A site made mostly of loops poses a mixed chemical problem: exposed backbone and polar side chains need partners to replace the water they lose, while prolines and a leucine offer only small nonpolar patches. Such a site, flanked by helices, lay on the target here, a GmrSD restriction endonucleases C-terminal domain-containing protein from Actinomycetes. The binder was an antibody Fv, with its heavy and light chains each numbered sequentially. All structures and binding effects described here were predicted, and none was measured.

Target sequence: MTGYSRAKFPHWQSQSLKGPGCDTREVVLKRDGTAVRHDDECRAVSGRWKSVYDGRSYTRSSSVDIDHMVPLANAWRSGADTWSTQRRRAFANDLSRPQLIAVSAASNRSKGDQSPDQWKPPLRSYWCTYARAWVQVKQHYALSITQTEKAALGEMLDTCR

Starting design: VH: EVQLVQSGAEVKKPGESLKISCKGSGYEFTFYLMGWVRQMPGKGLEWMGMINPANSETRYSPSFQGQVTISADKSITTAYLQWSSLKASDTAMYYCARIDTDPNKWGFDPWGQGTLVTVSS VL: DIVMTQTPLSSPVTLGQPASISCRSSQSLLFRDGSNYLSWLQQRPGQPPRLLIYKASNRDSGVPDRFSGSGAGTDFTLKISRVEAEDVGVYYCMQTLKPPYTFGGGTKVEIK

Structure prediction before any mutation:
């Protein structure tokens, strides 16, 4: 983990032409919530979010985190240490792959930077989607997986039937 | 090295169309916004609008809405500014500038060398 | 639209002496992240603008330390501690908080 810090993956970048407030976090909160309302500075001030990791619902955006499906630290140890800062920023703000998801702060904190062999969503019905997202993101960015990570992903993918 | 290279100077008559270009190199073109800025002779700077090359979304200053079209071709890392019918009052220097939306900076850097457009009968 | 007002319009300065340029915005440029979204640009004669200062006080890479930015909210200052011949040009403040992005009218720095 030599040289790693979260600052190596700049986020949240603006994803719209409305200024610095309409960043990736606010875009994901709007996308993943129901009846989400933004203020004049593009902050989500009301809405409903169901955390797919644990099945609980929240009405305050402060209780919701934007999780990186493949955590930044995992990406660093999987090959992102050799990337340009531009590529790391694209990874951290990627809205085109299933890299970003609004989930409860509690589940996000529990996950941390752990791989699927160390942590899985409490809600087993999400395991198929979680594992597919993990594989898709790592494949797109050509990131490596460990043997134990691969085995855990296989177990989770077996739930896709 | 990050560079923005603009197309050459233009001499046009009123009513003619024009499309000028700004080619970016040395960076991931779709990771930044691209802005256009006008400088009339002897005057200050005016932001005309910008484009997100990743999805082609545009935003115009109200003063320029409907007056120009901003576009980009990400396959050749080039942004464009175009007029369907030039006016003498369009005589100016036009700059492109990369807009860095990194939350730790948020700045216009770098700028192209400029394209002088002269519109006269 | 956020209106940006610069003073003075012209600043003739003896070589080696300080220069100070003021910029005032019609609205606060302080954002909820604690930063002031104000840039300073330099335009040397016959050249495109160059970013000097971003977020009110941060020098861009390669900018000499004789340039400094300060201020918050609606009032900002660019200082040149010792003006050199290469500093001749027009300086613009620019707000980057809300589109449309807007510039001050410019301040011409020249050697007298």
């Amino acid at each position: 983990m030599t040289g790693y810090s979260r600052a190596k993956f700049p986020h949240w970048q603006s994803q719209s032409l409305k200024g610095p407030g309409c960043d990736t976090r606010e875009v994901v909160l709007k996308r993943d919530g129901t009846a989400v309302r933004h203020d004049d500075e593009c902050r989500a001030v009301s809405g409903r979010w169901k955390s797919v990791y644990d099945g609980r619902s929240y009405t305050r955006s402060s209780s919701v985190d934007i999780d990186h499906m493949v955590p930044l630290a995992n990406a660093w140890r999987s090959g992102a240490d050799t990337w340009s800062t531009q590529r790391r920023r694209a990874f951290a703000n990627d809205l085109s792959r299933p890299q970003l998801i609004a989930v409860s702060a509690a589940s996000n904190r529990s996950k941390g930077d752990q791989s699927p062999d160390q942590w899985k969503p409490p809600l087993r019905s999400y395991w198929c989607t979680y594992a597919r997202a993990w594989v898709q993101v790592k494949q797109h960015y050509a990131l490596s997986i460990t043997q134990t990570e691969k085995a855990a992903l296989g177990e989770m993918l077996d739930t896709c039937r | 090295e990050v560079q923005l290279v603009q197309s050459g100077a233009e001499v046009k008559k009123p009513g003619e169309s024009l499309k000028i270009s700004c080619k970016g190199s040395g960076y991931e073109f779709t990771f930044y916004l691209m802005g256009w800025v006008r400088q009339m002779p002897g005057k200050g700077l005016e932001w005309m609008g910008m484009i997100n090359p990743a999805n082609s979304e545009t935003r115009y200053s109200p003063s320029f809405q409907g007056q120009v079209t901003i576009s980009a071709d990400k396959s050749i890392t080039t942004a464009y500014l175009q007029w369907s019918s030039l006016k003498a009052s369009d005589t100016a220097m036009y700059y492109c500038a990369r807009i860095d939306t990194d939350p730790n900076k948020w700045g216009f850097d770098p700028w192209g060398q400029g394209t002088l457009v002269t519109v006269s009968s | 639209d956020i209106v940006m007002t610069q003073t003075p319009l012209s600043s003739p300065v003896t070589l080696g002496q300080p220069a100070s340029i003021s910029c005032r915005s019609s609205q606060s440029l302080l954002f909820r992240d604690g930063s002031n979204y104000l840039s300073w640009l330099q335009q040397r004669p016959g050249q495109p603008p160059r970013l000097l200062i971003y977020k009110a006080s941060n020098r861009d890479s390669g900018v000499p330390d004789r340039f400094s930015g300060s201020g918050a909210g609606t009032d900002f200052t660019l200082k040149i501690s010792r003006v050199e011949a290469e500093d001749v040009g027009v300086y613009y403040c620019m707000q980057t908080l809300k589109p449309p992005y807007t510039f001050g009218g410019g301040t011409k720095v020249e050697i007298k």

Each round mutated the parent sequence, meaning the best design up to that point.

## Round 1: heavy 101 and 103

Heavy T101S with heavy P103G yielded a binder predicted to grip less firmly than the parent sequence. Heavy T101 had hydrogen-bonded to target Q13 and touched S14, while heavy P103 lay against target H11 and W12. The variant could not be placed reliably, but these smaller residues may have reduced packing and loosened CDR-H3.

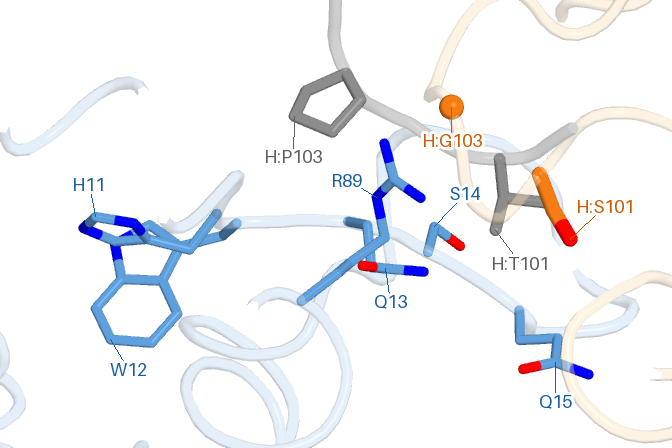
Heavy T101S and P103G are shown near target H11, W12, Q13 and S14, with old side chains gray, new ones orange and target residues blue. These views use one predicted model apiece and draw its polar contacts as dashes; the text counts only contacts that most of the models share.

## Round 2: heavy 103 and light 32

With heavy P103D and light R32K, the modelled complex seemed far more loosely bound. Light R32 had hydrogen-bonded to the backbone of target G21 and E41 and formed a salt bridge with the latter. The new contacts were uncertain. Lysine offers fewer hydrogen bonds, and aspartate put charge where proline had packed, so either could have contributed.

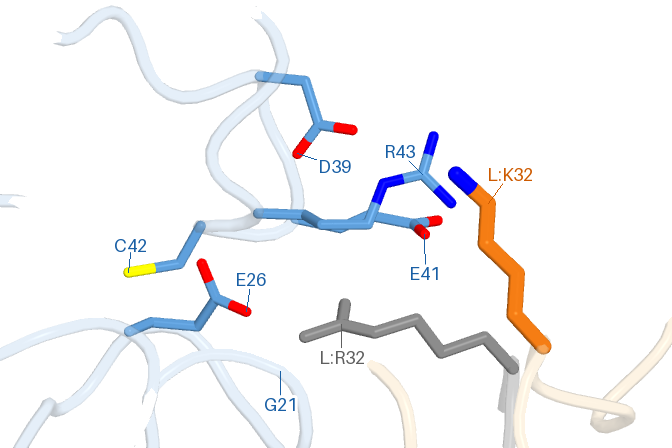
Light R32K is shown near target G21, E41 and R43.

## Round 3: heavy 59 and light 31

Heavy R59K with light F31Y was a predicted loss for binding. Heavy R59 had rested on target L17 and hydrogen-bonded to its backbone, and light F31 had covered target P20, G21 and E41. No dependable structure emerged to show whether the shorter lysine or the added hydroxyl was responsible.

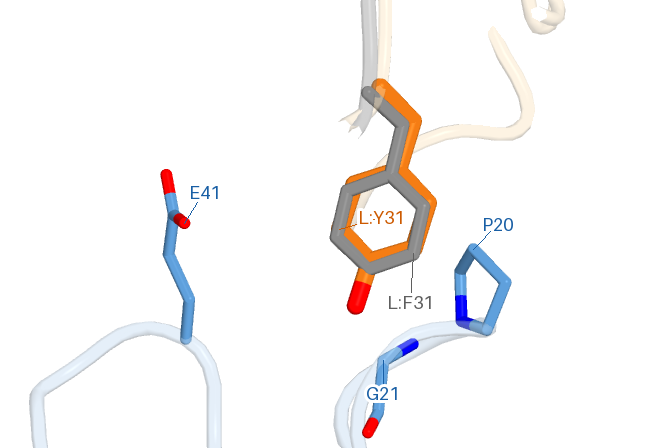
Light F31Y is shown beside target P20, G21 and E41.

## Round 4: heavy 52 and 101

The binder with heavy N52T and T101S was predicted to underperform the parent sequence. Heavy N52 had only grazed target Q15 and L17. Serine kept the hydroxyl of heavy T101 but lacked its methyl group, possibly costing packing on target S14, although the new arrangement was unresolved.

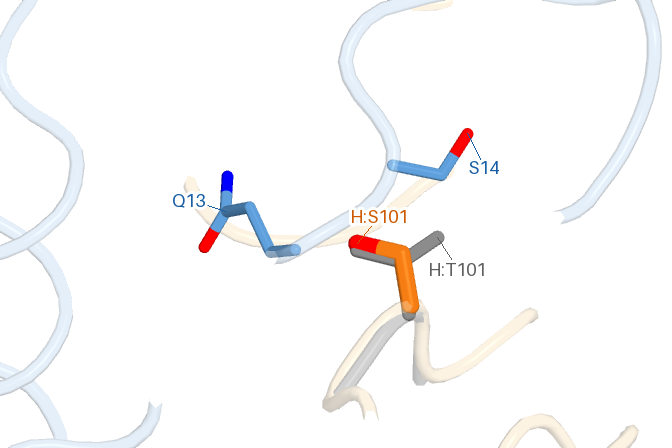
Heavy T101S is shown beside target Q13 and S14.

## Round 5: heavy 100 and 101

In silico, the affinity of the heavy D100E and T101N variant declined relative to the parent sequence. Heavy D100 had formed a salt bridge with target R89. Glutamate preserves charge and asparagine can still hydrogen-bond, but both move their polar atoms outward. Without a trustworthy model, a poorer fit to target R89 and Q13 remained conjecture.

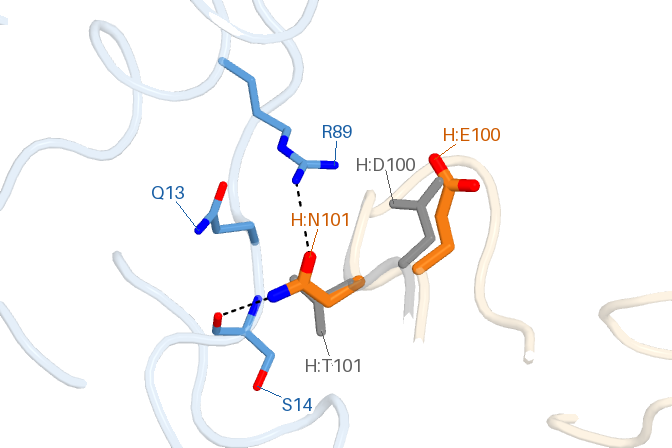
Heavy D100E and T101N are shown with target Q13, S14 and R89.

## Round 6: heavy 101 and light 97

Heavy T101N with light L97V gave a binder expected to hold the target less firmly. Light L97 had made only marginal contact with target G19 and P20. The variant's binding geometry was unclear. A second decline involving heavy T101N suggested a poor match to target Q13, though that mutation was never tested alone.

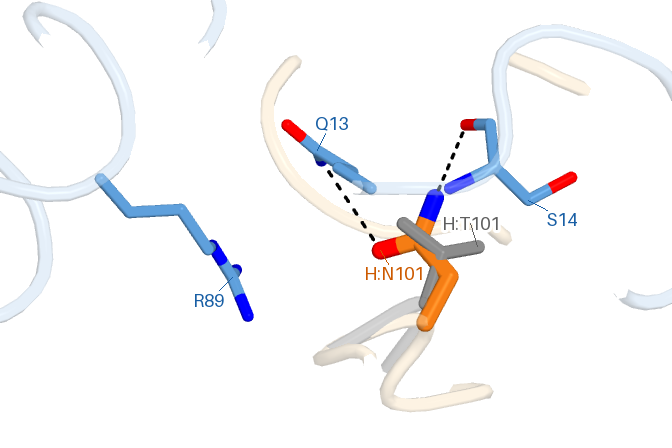
Heavy T101N is shown near target Q13, S14 and R89.

## Round 7: heavy 106 and light 32

With heavy W106R and light R32K, the computed complex appeared more loosely bound. Heavy W106 had spread across target S14, G19 and P20. No reliable placement was found, but a flexible, charged arginine probably replaced that broad ring poorly, and lysine may have weakened the light chain's hydrogen bonds.

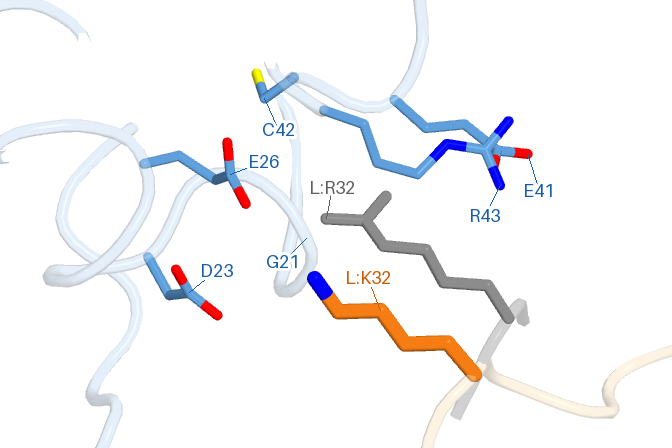
Light R32K is shown among target G21, E26, E41 and R43.

## Round 8: heavy 32 and light 99

Heavy Y32M with light P99E was a large loss for predicted binding. Heavy Y32 had both touched and hydrogen-bonded to target R89, and light P99 had leaned on target K18. New contacts could not be assigned. Methionine lacked the hydroxyl, while removing proline may have reshaped CDR-L3, outweighing any attraction between glutamate and the target lysine.

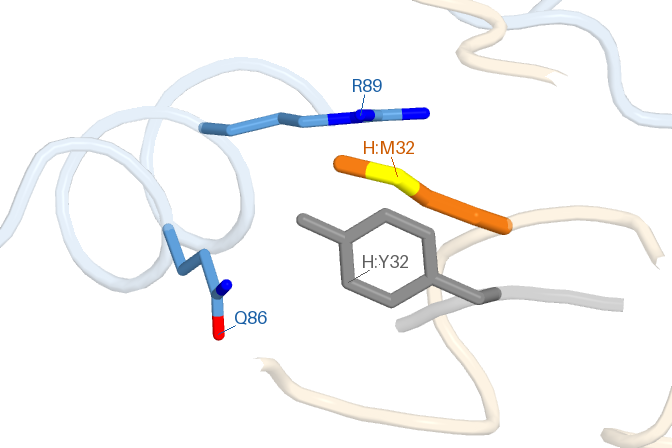
Heavy Y32M is shown beside target Q86 and R89.

## Round 9: heavy 30 and 101

The binder with heavy T30D and T101S roughly matched the parent sequence in predicted affinity. Heavy S101 lost threonine's hydrogen bond to target Q13, and heavy F31 and L33 also shed contacts. However, target Q15 gained hydrogen bonds with heavy N52 and the previously unengaged backbone at heavy 30, plus packing from heavy L33. These changes plausibly cancelled, and the starting design remained the parent sequence.

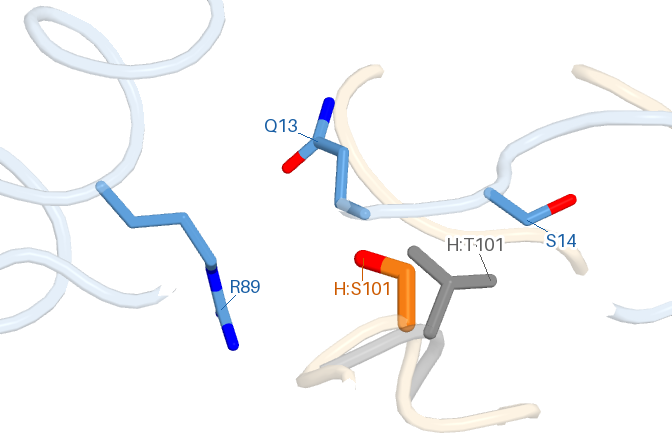
Heavy T101S is shown with target Q13, S14 and R89.

## Round 10: heavy 101 and 106

The computed affinity of the heavy T101S and W106N variant fell below that of the parent sequence. Both original residues had touched target S14, and the tryptophan also covered target G19 and P20. Shrinking both probably left this loop less well covered, though the model was too uncertain to confirm it.

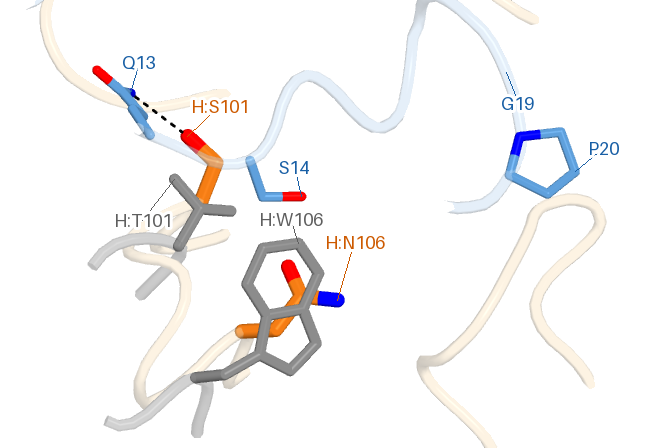
Heavy T101S and W106N are shown near target Q13, S14, G19 and P20.

## Round 11: heavy 28 and 102

Heavy E28T with heavy D102E yielded a weaker predicted grip. Heavy E28 had contacted target Q86, partly through a backbone hydrogen bond, while heavy D102 had touched target P10 and formed a salt bridge with R89. The longer acid may have fitted poorly, but no firm structure separated the two effects.

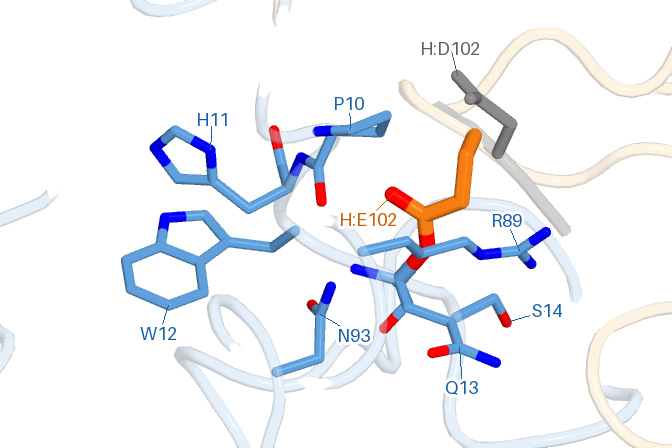
Heavy D102E is shown near target P10, Q13 and R89.

## Round 12: heavy 32 and 107

With heavy Y32D and G107A, the modelled complex seemed more tightly bound, and this variant became the parent sequence. Heavy D32 formed a salt bridge with target R89 in place of tyrosine's hydrogen bond and packing. Heavy A107, like the glycine before it, made no steady contact, but may have stiffened CDR-H3.

Heavy T30, L33 and N52 also engaged target Q15, and light R32 no longer sat close to the like charge of target R43. Heavy E28 lost its hydrogen bond to target Q86, and light F31 its contact with target P20. Neither mutation could be credited alone.

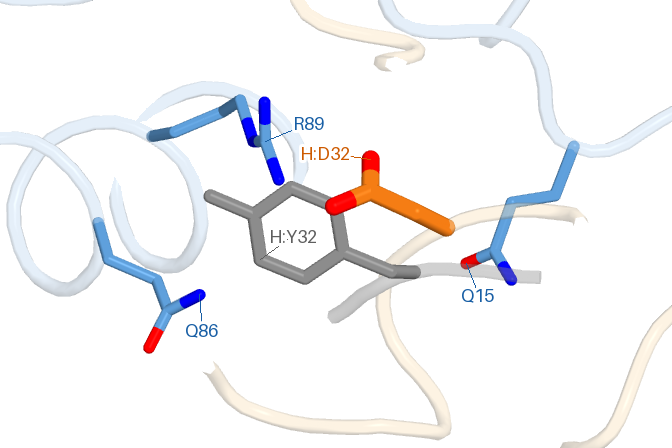
Heavy Y32D is shown with target Q15, Q86 and R89.

## Round 13: light 32 and 37

Light R32T with light Y37M was a predicted gain for binding, and both were carried forward. Light T32 still touched target R43 but gave up arginine's hydrogen bonds to the target backbone and its salt bridge, by then with target E26. Light M37 kept tyrosine's contact with target P20, which light F31 rejoined, and heavy N104 gained a hydrogen bond to the backbone of target A7.

Meanwhile, heavy D32 and D100 lost their salt bridges to target R89, and heavy W106 left target S14. A better fit around target P20 may have outweighed these losses.

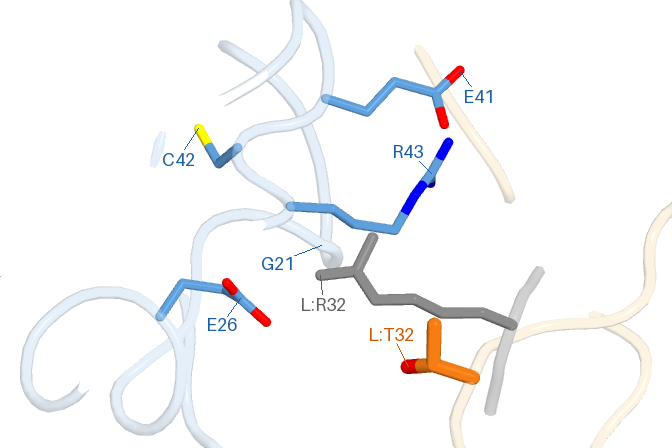
Light R32T is shown among target G21, E26, E41 and R43.

## Round 14: heavy 102 and light 97

The binder with heavy D102N and light L97F was predicted to outbind the parent sequence, and replaced it. Heavy N102 kept aspartate's contact with target P10 while shedding a charge that no longer formed a salt bridge. Light F97 lay against target E41, whereas leucine had only brushed target P20, and heavy W106 regained target S14. Easier burial of a neutral amide, added packing, or both could explain the gain.

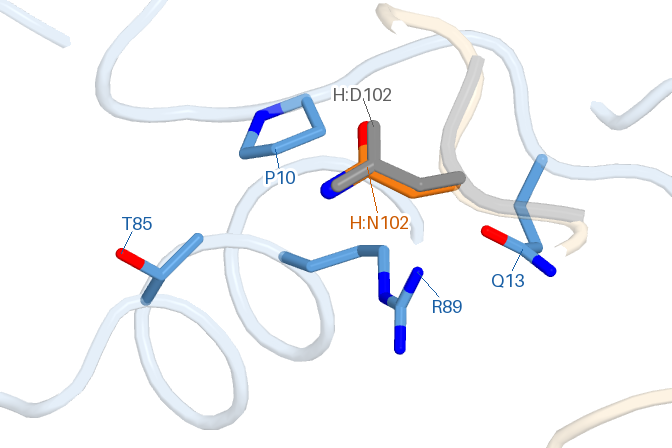
Heavy D102N is shown near target P10, Q13, T85 and R89.

## Round 15: heavy 104 and light 31

In silico, the affinity of the heavy N104R and light F31Y variant dropped far below that of the parent sequence. Heavy R104 exchanged asparagine's contacts with target A7 and P10 for a backbone hydrogen bond with target H11 and a salt bridge with D23, but pressed against the positive target R25. Light Y31 hydrogen-bonded to the backbone of target G21 and traded packing on P20 for R43. Charge repulsion and lost proline contacts may have cost more than the new bonds repaid.

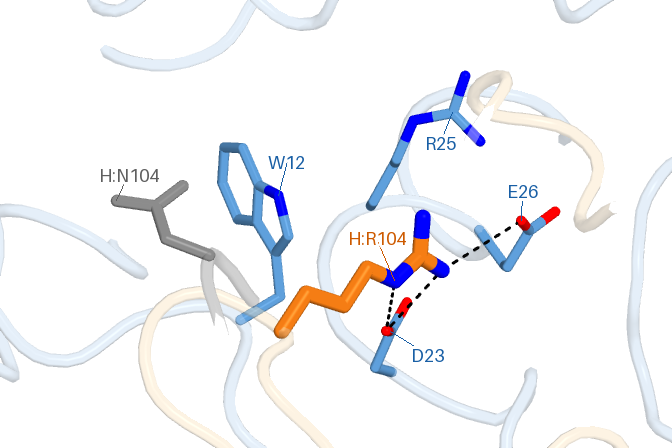
Heavy N104R is shown near target W12, D23, R25 and E26, with the old binder laid onto the new pose.

## Round 16: heavy 102 and light 37

Heavy N102L with light M37I yielded a binder predicted to grip far less firmly. Heavy N102 had rested on target P10, and light M37 on target P20. The new interface could not be defined, but leucine removed a polar amide, and branched isoleucine may have fitted less readily than flexible methionine.

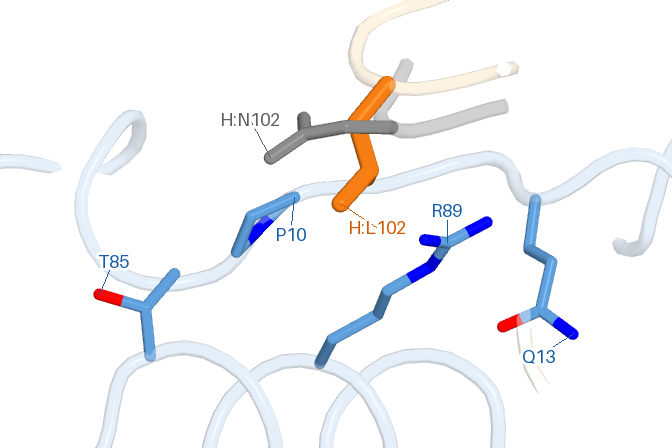
Heavy N102L is shown beside target P10, Q13, T85 and R89.

## Round 17: heavy 102 and 104

With heavy N102S and N104F, the predicted complex seemed much more loosely bound. Both asparagines had touched target P10, and heavy N104 had hydrogen-bonded to the backbone of target A7. Serine may have been too short, or phenylalanine too bulky and nonpolar, but no credible structure settled the matter.

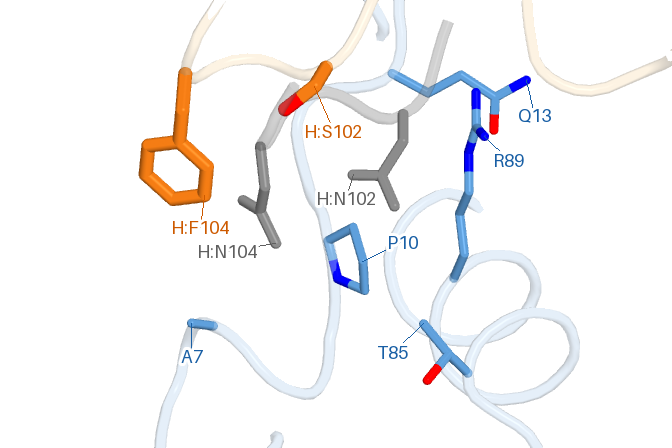
Heavy N102S and N104F are shown near target A7, P10 and Q13.

## The resulting design

The best design came from round 14 and carried heavy Y32D, D102N and G107A with light R32T, Y37M and L97F. It was predicted to bind far better than the starting design, with moderate confidence in its modelled interface.

Final design: VH: EVQLVQSGAEVKKPGESLKISCKGSGYEFTFDLMGWVRQMPGKGLEWMGMINPANSETRYSPSFQGQVTISADKSITTAYLQWSSLKASDTAMYYCARIDTNPNKWAFDPWGQGTLVTVSS VL: DIVMTQTPLSSPVTLGQPASISCRSSQSLLFTDGSNMLSWLQQRPGQPPRLLIYKASNRDSGVPDRFSGSGAGTDFTLKISRVEAEDVGVYYCMQTFKPPYTFGGGTKVEIK

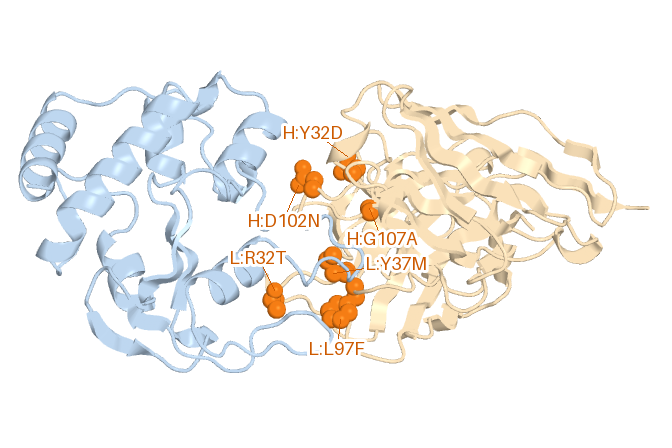
The final complex is shown with the target pale blue, the binder pale orange and side chains that differ from the start as orange spheres.

The predictions favored polar partners along the target's first loop: heavy T101 at target Q13, heavy N52 and the heavy T30 backbone at target Q15, and heavy R59 at the backbone of target L17. Neutral amides at heavy 102 and 104 suited the region around target A7 and P10. Rings and nonpolar side chains supplied packing, with heavy P103 along target P10 to Q13, heavy M50 on target L17, light P99 on target K18 and G19, and heavy W106, light F31 and light M37 around target P20. Small, polar light T32 met target R43, while light F97 and K98 gave target E41 packing and a countercharge.

Salt bridges to target R89 appeared dispensable. Because mutations came in pairs, individual effects remained inferences, but the predictions argued against removing the contacting prolines or tryptophan, placing bulky or positive residues at heavy 104, and assuming that a conservative exchange would preserve the fit.